# Side-chain recognition between a minibinder and a Colwellia DUF1456 protein

A protein surface rich in arginine, lysine and asparagine poses a chemical problem. These groups are well solvated, so a partner that covers them must replace their hydrogen bonds to water while also fitting the nonpolar side chains among them. The target here, a DUF1456 domain-containing protein from Colwellia sp. 75C3, presents such a surface across its helices and loops.

Target sequence: MINNDILRRIRTIFDLTDEKIISTFALSQCEISTDQLANFFKEKDDSAYQAIEDVQFSSFLNGLITAKRGPSEGPARENEQELTNNMIFNKVKIALSLKAEEVISILELAELSLDKHELSALFRNVSNKHYKNCSDEVLSAFLKGLKIKSQ

The starting design is a helical minibinder of 93 residues: MTQEELVKLYAKKLQEKLPDSPNSLEEKEMVADDILDKAEEEGININDPSIFEPALKLAESILKKMSDEYLDQQQVNKLIDEGVKFMKEALNQ

This is the structural model for those sequences.
């Protein structure tokens, strides 16, 4: 999935204003101007369209955790240079304080069925033998289920 | 013991040590499994009885931080890496 499309979906799920989105990036020391944000939301064929880099989107997701959960005394969150669907899923789950059962219920709202072991495999280290790639279908179902639940 | 058997043993002990933990059994098993994987990568014999208490203590510490500090998986992986390397150094002394 494209980072810009995921941000659009997150904006809709949480009814975020442009100001809130920019402040969320800033919580992870990523400065986004109003013009850059407007370009992130342009259609892909627009000459001003600007793709969100993985490190930028990682900053937004880390900032979302801080905005939703508050600051933490734990280790600083690193802004990931490469961002997978697995990482995006995990960061959104943490931001919303979701337990595995809640994630499974959210996926079922979007008509996708996973058990706890299949879900756990999405959150392992990429080098772990039990790691499973999170498909675009799975991440999309999670975001869809979140939208349904928010209504 | 196989790694699967060891993971179940660690998870059982973590349930006993952390009875009120918000961490699920699956999370306890996952953290234990990842610690044992990393230990093996570092050349530690995971069946050596001397690693049981240090590895259990590391798993307990990480599980508490996961709930208290809202750790994502990248942070958990970093703590496992650092903790296993520290454990390896301590065992070599």
């Amino acid at each position: 999935m494209i980072n810009n499309d995921i941000l659009r979906r997150i904006r809709t799920i949480f009814d975020l204003t442009d100001e809130k989105i920019i402040s969320t990036f800033a919580l992870s020391q990523c400065e986004i101007s109003t013009d850059q944000l407007a370009n992130f939301f342009k259609e892909k064929d627009d000459s001003a369209y600007q793709a969100i880099e993985d490190v930028q989107f990682s900053s937004f997701l880390n900032g979302l955790i801080t905005a939703k959960r508050g600051p933490s005394e734990g280790p600083a969150r690193e802004n990931e240079q490469e961002l997978t669907n697995n990482m995006i899923f995990n960061k959104v789950k943490i931001a919303l304080s979701l337990k595995a059962e809640e994630v499974i219920s959210i996926l079922e709202l979007a008509e996708l069925s996973l058990d706890k072991h299949e879900l756990s495999a999405l959150f392992r280290n990429v080098s772990n033998k039990h790691y499973k790639n999170c498909s675009d279908e799975v991440l999309s179902a999670f975001l869809k289920g979140l939208k349904i639940k928010s209504q | 013991m196989t790694q699967e058997e060891l993971v179940k043993l660690y998870a059982k002990k973590l349930q006993e040590k952390l009875p009120d933990s918000p961490n699920s059994l699956e999370e306890k098993e996952m953290v234990a499994d990842d610690i044992l994987d990393k230990a093996e990568e570092e050349g530690i014999n995971i069946n050596d009885p001397s690693i049981f208490e240090p590895a259990l203590k590391l798993a307990e510490s990480i599980l508490k931080k996961m709930s208290d500090e809202y750790l994502d998986q990248q942070q958990v992986n970093k703590l496992i890496d650092e903790g296993v390397k520290f454990m390896k150094e301590a065992l070599n002394q």

All structures and effects on binding described here are computed rather than measured. Each variant is made from the best design so far and compared with it.

## 1. Leu71 to Phe

Changing Leu71 to Phe, in the loop between binder helices 3 and 4, sharply decreases predicted affinity. The leucine only grazes target Arg77 and Ile94, yet the variant cannot be placed reliably on the target. The larger, rigid ring may disturb the shape of the loop. The starting design is kept.

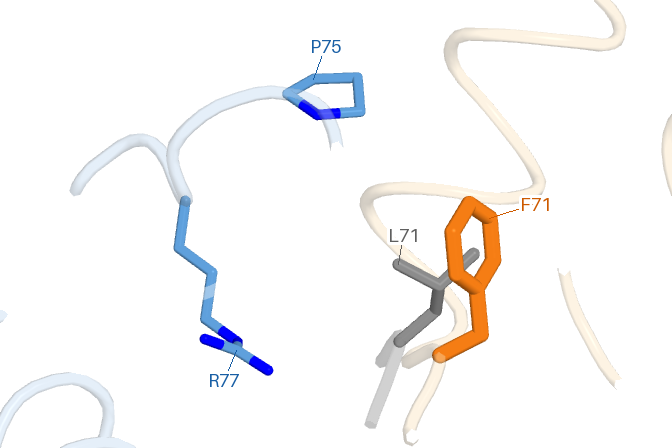
Leu71 to Phe, with the old side chain in gray, the new one in orange, and target Pro75 and Arg77 in blue. Only one of the repeated predictions is pictured each time, with dashes for its possible hydrogen bonds; the discussion ignores those that don't recur across predictions.

## 2. Asp72 to Asn

Asp72 to Asn, in the same binder loop, is predicted to be harmful. The aspartate forms salt bridges with target Arg77 and Lys91, despite lying near the target's negative Glu80. The variant has no dependable binding geometry. Since asparagine is about the same size but neutral, the charge probably matters, and Asp72 stays.

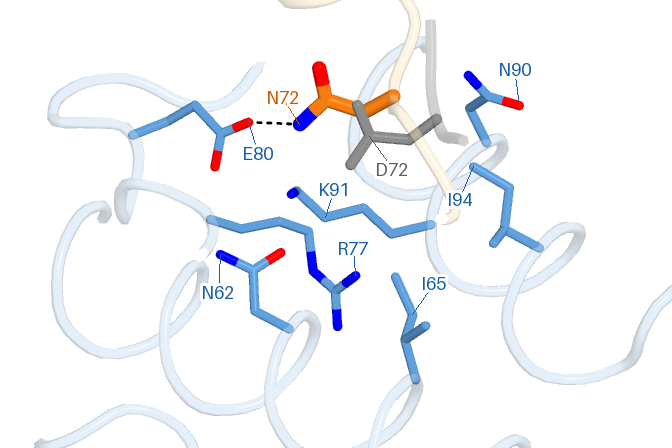
Asp72 to Asn among target residues including Arg77, Glu80 and Lys91.

## 3. Asp72 to Tyr

The calculation strongly disfavors Asp72 to Tyr. Tyrosine cannot reproduce the salt bridges to target Arg77 and Lys91, and no credible complex emerges. Added bulk probably compounds the loss of charge, so the mutation is discarded.

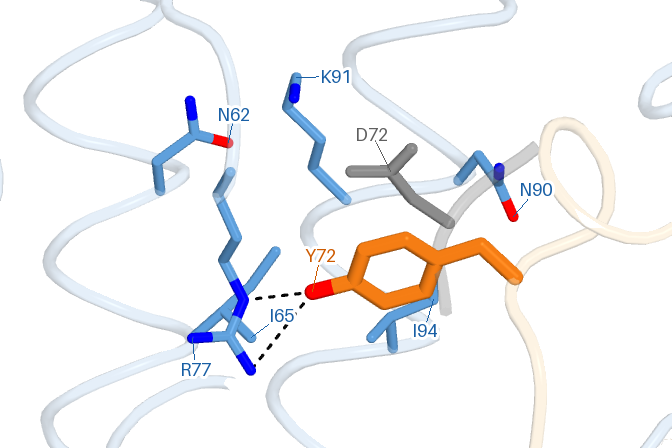
Asp72 to Tyr, with target residues including Ile65, Arg77, Lys91 and Ile94.

## 4. Gln73 to Met

With Gln73 to Met, at the start of binder helix 4, the modelled interface improves. Glutamine rests against target Phe123 and hydrogen-bonds through its backbone to target Asn90. Methionine preserves these contacts and adds packing against target Asn86, Met87 and Asn90. A flexible, nonpolar side chain plausibly suits this partly hydrophobic patch better than an amide.

Elsewhere, binder Asp34 trades its salt bridge with target Arg124 for contacts with target Asn125, and binder Asp37 loses a hydrogen bond to target Asn128. Met73 is carried forward.

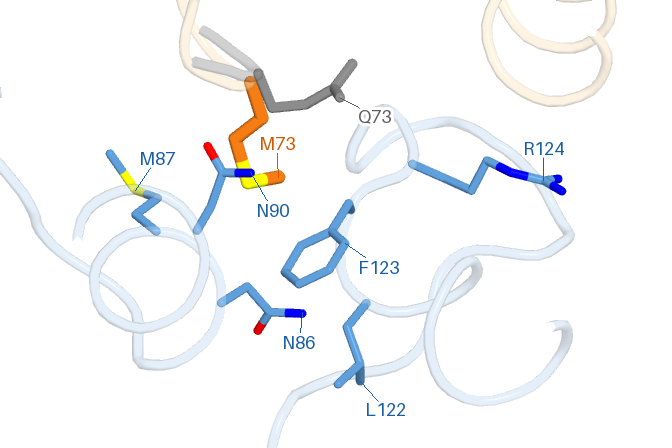
Gln73 to Met, with target residues including Asn86, Met87, Asn90 and Phe123.

## 5. Tyr70 to Trp

The variant carrying Tyr70 to Trp, in the binder loop, is predicted to bind worse. Tyrosine lies against target Arg69 and Ser72 and hydrogen-bonds to the Arg69 backbone. Tryptophan loses that bond and exchanges the Ser72 contact for one with target Gly70, while its backbone still bonds to target Arg77. Either the missing bond or the fit of the larger ring could be responsible. Tyr70 is retained.

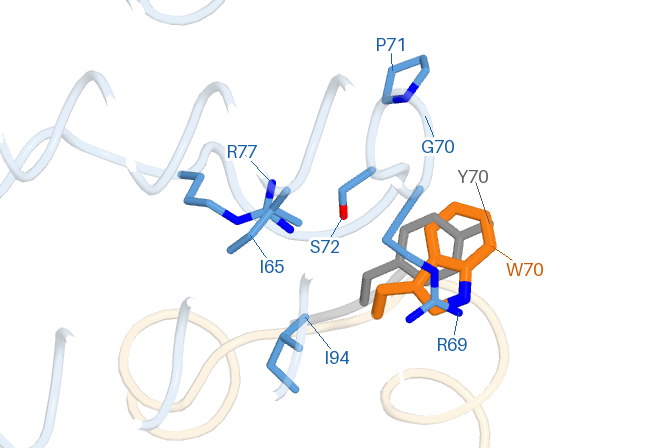
Tyr70 to Trp beside target residues including Arg69, Gly70, Ser72 and Arg77.

## 6. Glu4 to Asp

Predicted affinity increases with Glu4 to Asp in binder helix 1. Glutamate hardly engages target His130, whereas aspartate forms a hydrogen bond with it. The charge is unchanged, so the shorter side chain probably positions the carboxylate better. Asp4 joins the best design so far.

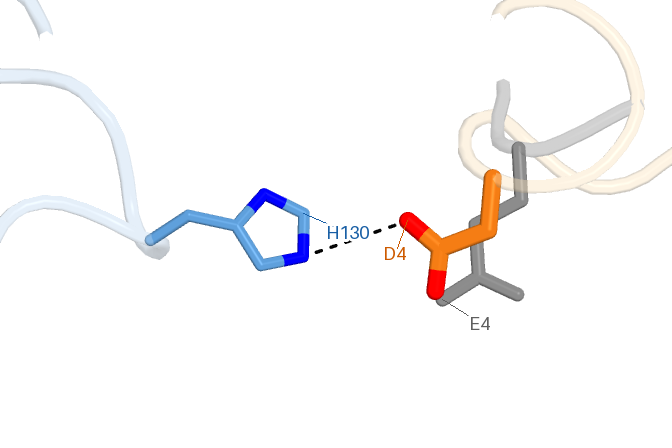
Glu4 to Asp next to target His130.

## 7. Asp34 to Leu

Asp34 to Leu, in binder helix 2, is predicted to be very harmful. Aspartate contacts target Arg124 and Asn125 and hydrogen-bonds to the Asn125 backbone and to target Asn128. Leucine still touches the asparagines but cannot make those bonds. It likely covers polar groups without satisfying them, a cost that new polar contacts elsewhere do not offset. The mutation is dropped.

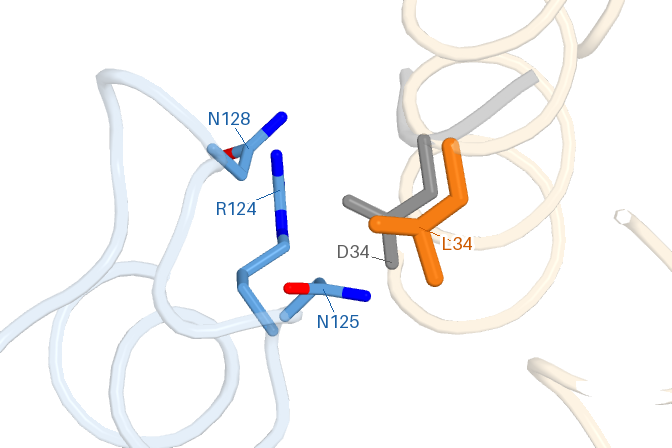
Asp34 to Leu facing target Arg124, Asn125 and Asn128.

## 8. Gln75 to Tyr

Mutating Gln75 to Tyr in binder helix 4 causes a large fall in predicted affinity. Glutamine lies along target Arg77 and hydrogen-bonds to it and to the backbone of target Pro75. The calculation finds no trustworthy arrangement for the variant, perhaps because a bulky phenol cannot match the amide's compact pairing of donor and acceptor. Gln75 stays.

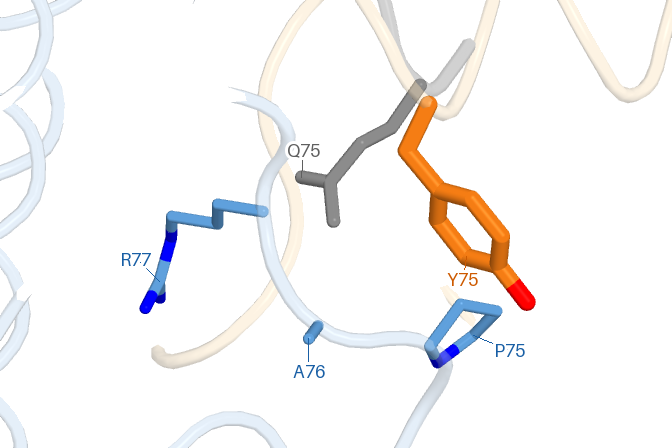
Gln75 to Tyr beside target Pro75, Ala76 and Arg77.

## 9. Asp34 to Glu

Asp34 to Glu is favored by the calculation. Glutamate keeps the hydrogen bond to the backbone of target Asn125 and the packing against target Arg124 and Asn125. It now rests against target Asn128 instead of hydrogen-bonding to it. The extra methylene may fit this loop better while preserving a polar tip, although binder Asp33 loses a bond to target His130 and binder Asp37 loses contact with Asn128. Glu34 is adopted.

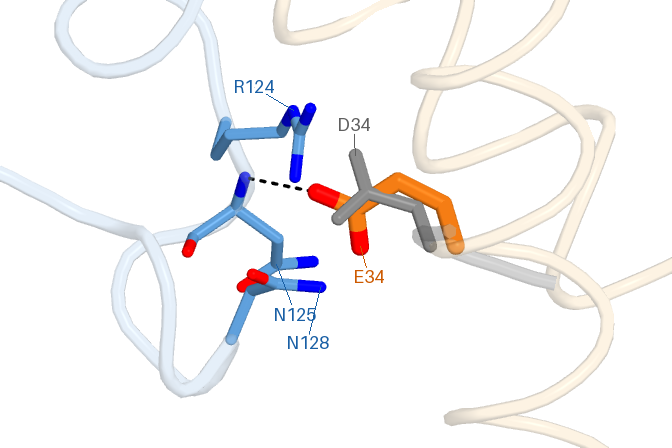
Asp34 to Glu facing target Arg124, Asn125 and Asn128.

## 10. Glu69 to Asp and Gln74 to Asn

A variant combining Glu69 to Asp in binder helix 3 with Gln74 to Asn in helix 4 is predicted to bind better. Asp69 remains against target Gly74 but gives up the glutamate residue's hydrogen bonds with target Ser72, Gly74 and Arg77. Asn74 hydrogen-bonds to target Glu80, which the glutamine simply lay against, and binder Leu71 gains contact with target Pro75.

The shorter side chains may let this segment settle more comfortably, but neither mutation can be credited separately. Both are carried forward.

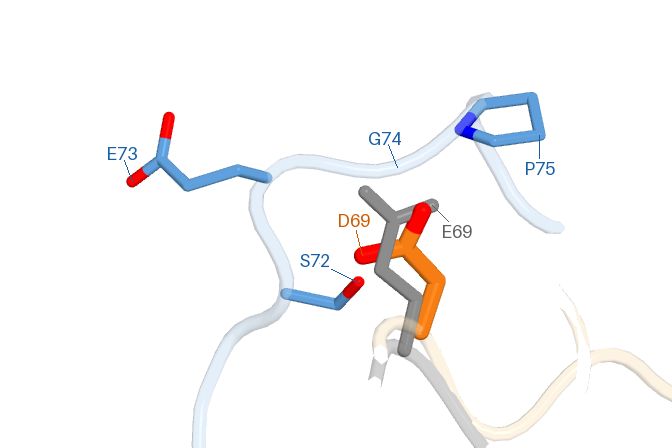
Glu69 to Asp alongside target Ser72, Glu73, Gly74 and Pro75.

## 11. Tyr70 to Phe

Tyr70 to Phe is predicted to be harmless, with no clear gain. Phenylalanine loses the hydrogen bond to the backbone of target Arg69 but keeps the packing against target Arg69 and Ser72. The hydroxyl thus seems dispensable, which suggests that tryptophan suffers more from its size or shape than from the lost bond. The design keeps tyrosine.

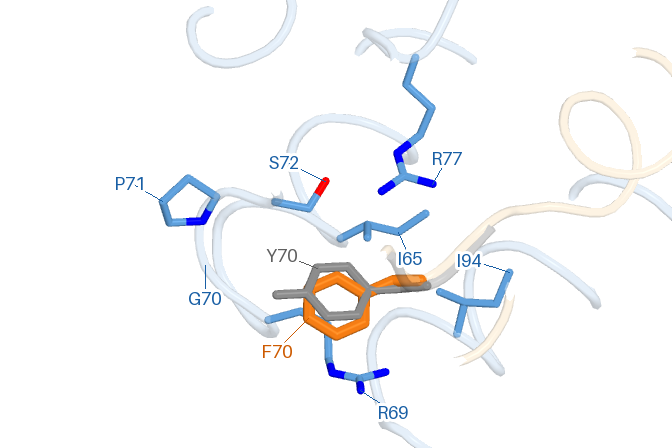
Tyr70 to Phe, with target residues including Ile65, Arg69, Ser72 and Arg77.

## 12. Glu29 to Pro

The modelled interface deteriorates with Glu29 to Pro in binder helix 2. Glutamate only brushes target His117, and proline makes no persistent contact. Proline lacks a backbone NH and may distort the helix. Although some contacts appear elsewhere, binder Met30 leaves target Phe123, and binder Asp4 loses its hydrogen bond to target His130 and a salt bridge it has by now with target Lys129. Glu29 is kept.

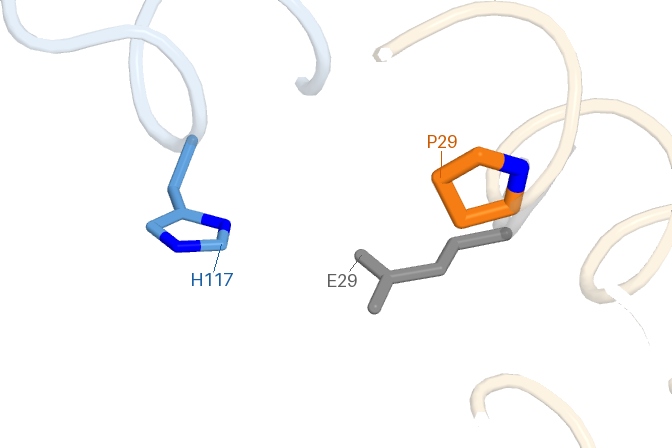
Glu29 to Pro near target His117.

## 13. Glu29 to Met

Glu29 to Met leaves predicted affinity about the same. Like proline, methionine has no lasting contact with the target, and binder Met30 again parts from target Phe123. Proline's penalty therefore probably reflects its backbone more than the removal of charge. The best design so far is unchanged.

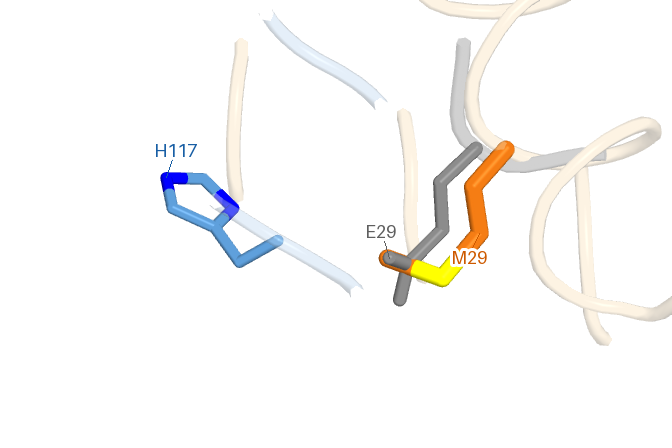
Glu29 to Met near target His117.

## 14. Asn77 to His

The calculation is essentially indifferent to Asn77 to His in binder helix 4. Asparagine rests on target Asn125. Histidine adds contact with target Arg124 and hydrogen bonds to the backbones of target Phe123 and Asn125. The contacts do not explain the absence of a gain, and the mutation is not adopted.

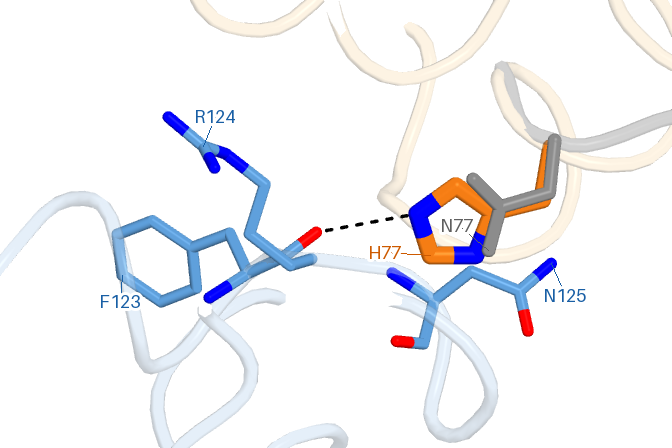
Asn77 to His beside target Phe123, Arg124 and Asn125.

## 15. Gln75 to Tyr

Gln75 to Tyr, now in a binder carrying Glu34, Asp69 and Asn74, is again predicted to bind much worse. The amide that bonds to target Pro75 and Arg77 is removed, and the binder's placement is once more uncertain. The intervening mutations have not made tyrosine acceptable, so Gln75 remains.

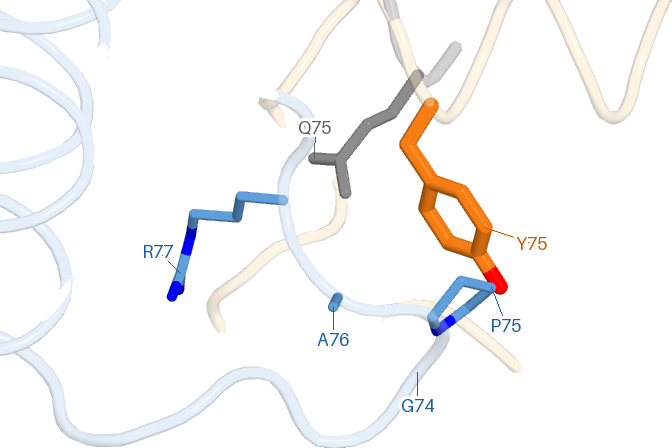
Gln75 to Tyr alongside target Gly74, Pro75, Ala76 and Arg77.

## 16. Asp72 to Glu

Predicted affinity decreases steeply with Asp72 to Glu. The salt bridges to target Arg77 and Lys91 survive, and the longer side chain also packs against those residues and target Ile94. Other contacts shift: binder Met73 exchanges target Asn86 for Arg124, binder Glu34 leaves Arg124, and binder Asp4 loses its salt bridge to target Lys129.

The extra length may crowd the site and displace the binder, so charge alone appears insufficient. Asp72 is retained.

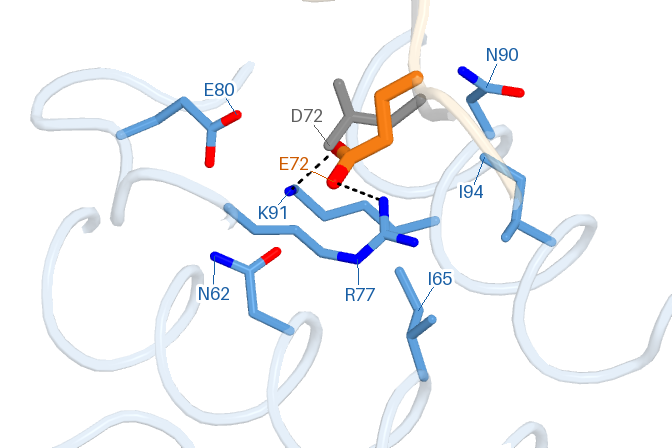
Asp72 to Glu among target residues including Arg77, Glu80, Lys91 and Ile94.

## 17. Gln75 to Asp

Gln75 to Asp is strongly disfavored by the calculation, which yields no reliable complex. An acid might seem a natural partner for target Arg77, but aspartate is shorter than glutamine and cannot donate a hydrogen bond to the backbone of target Pro75. As with tyrosine, losing the amide's geometry is a plausible cause. The variant is set aside.

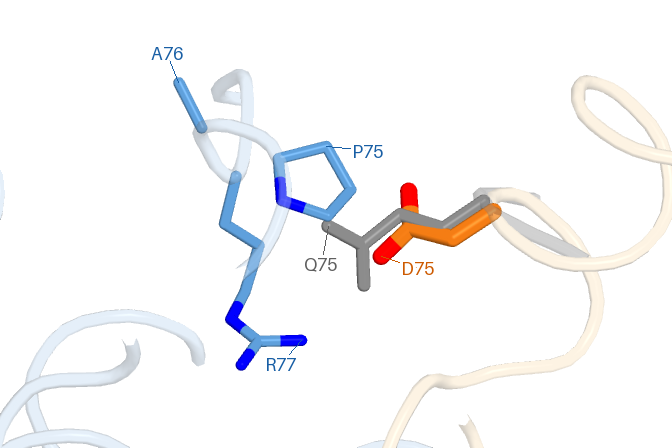
Gln75 to Asp, with the variant laid onto the earlier design's pose beside target Pro75, Ala76 and Arg77.

## 18. Val7 to Ala

Val7 to Ala, in binder helix 1, is predicted to be helpful. Neither side chain has a sustained contact with the target, and the gains appear in helix 2. There, binder Glu26 meets target His117, binder Glu27 forms a salt bridge with target Lys93, and binder Met30 reaches target Ser120. The smaller residue may allow the helices to adjust, though the contacts do not establish how. Ala7 is kept.

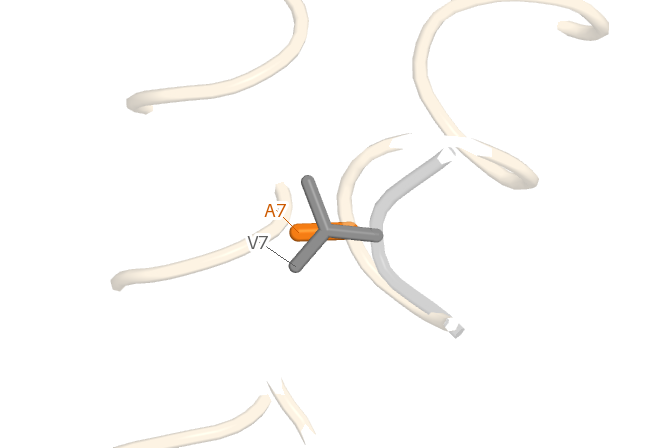
Val7 to Ala, with no target residue close enough to be drawn.

## The final design and the preferences of the site

The best design overall combines Glu4 to Asp, Val7 to Ala, Asp34 to Glu, Glu69 to Asp, Gln73 to Met and Gln74 to Asn. It is predicted to bind far better than the starting design, and its interface is modelled with confidence.

Final sequence: MTQDELAKLYAKKLQEKLPDSPNSLEEKEMVADEILDKAEEEGININDPSIFEPALKLAESILKKMSDDYLDMNQVNKLIDEGVKFMKEALNQ

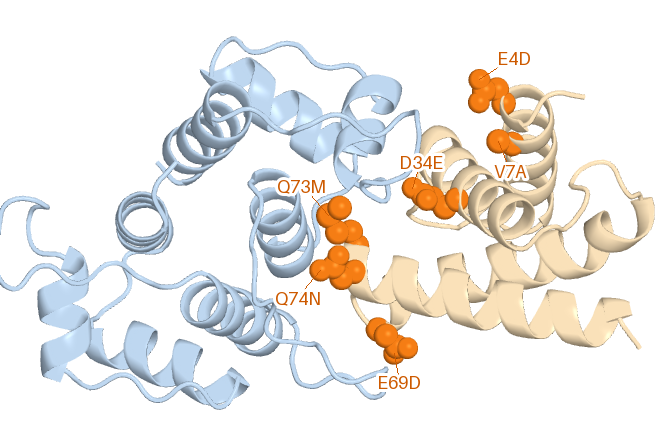
The final complex, with the target in pale blue, the binder in pale orange, and side chains that differ from the start as orange spheres.

The predictions favor an interface centered on binder positions 70 to 75. Position 72 calls for the short carboxylate of aspartate, paired with target Arg77 and Lys91. Position 75 calls for glutamine, whose amide links target Arg77 and the Pro75 backbone. Around these polar contacts, the calculation prefers tyrosine or phenylalanine at 70 against target Arg69, leucine over phenylalanine at 71, and methionine at 73 against target Met87 and Phe123. Binder Asp69 and Asn74 are favored as a pair.

Along the target segment from Arg124 to His130, the preferred partners are acids of suitable length: glutamate at binder position 34 and aspartate at 4. Alanine at binder position 7 appears to help indirectly, while methionine at 29 and histidine at 77 are tolerated without benefit.

The predictions argue against enlarging the side chains at binder positions 70 to 72, neutralizing Asp72, replacing the amide of Gln75, placing leucine at 34, or putting proline at 29 within helix 2. On this target, they favor side chains that match the site in length and shape as well as in charge.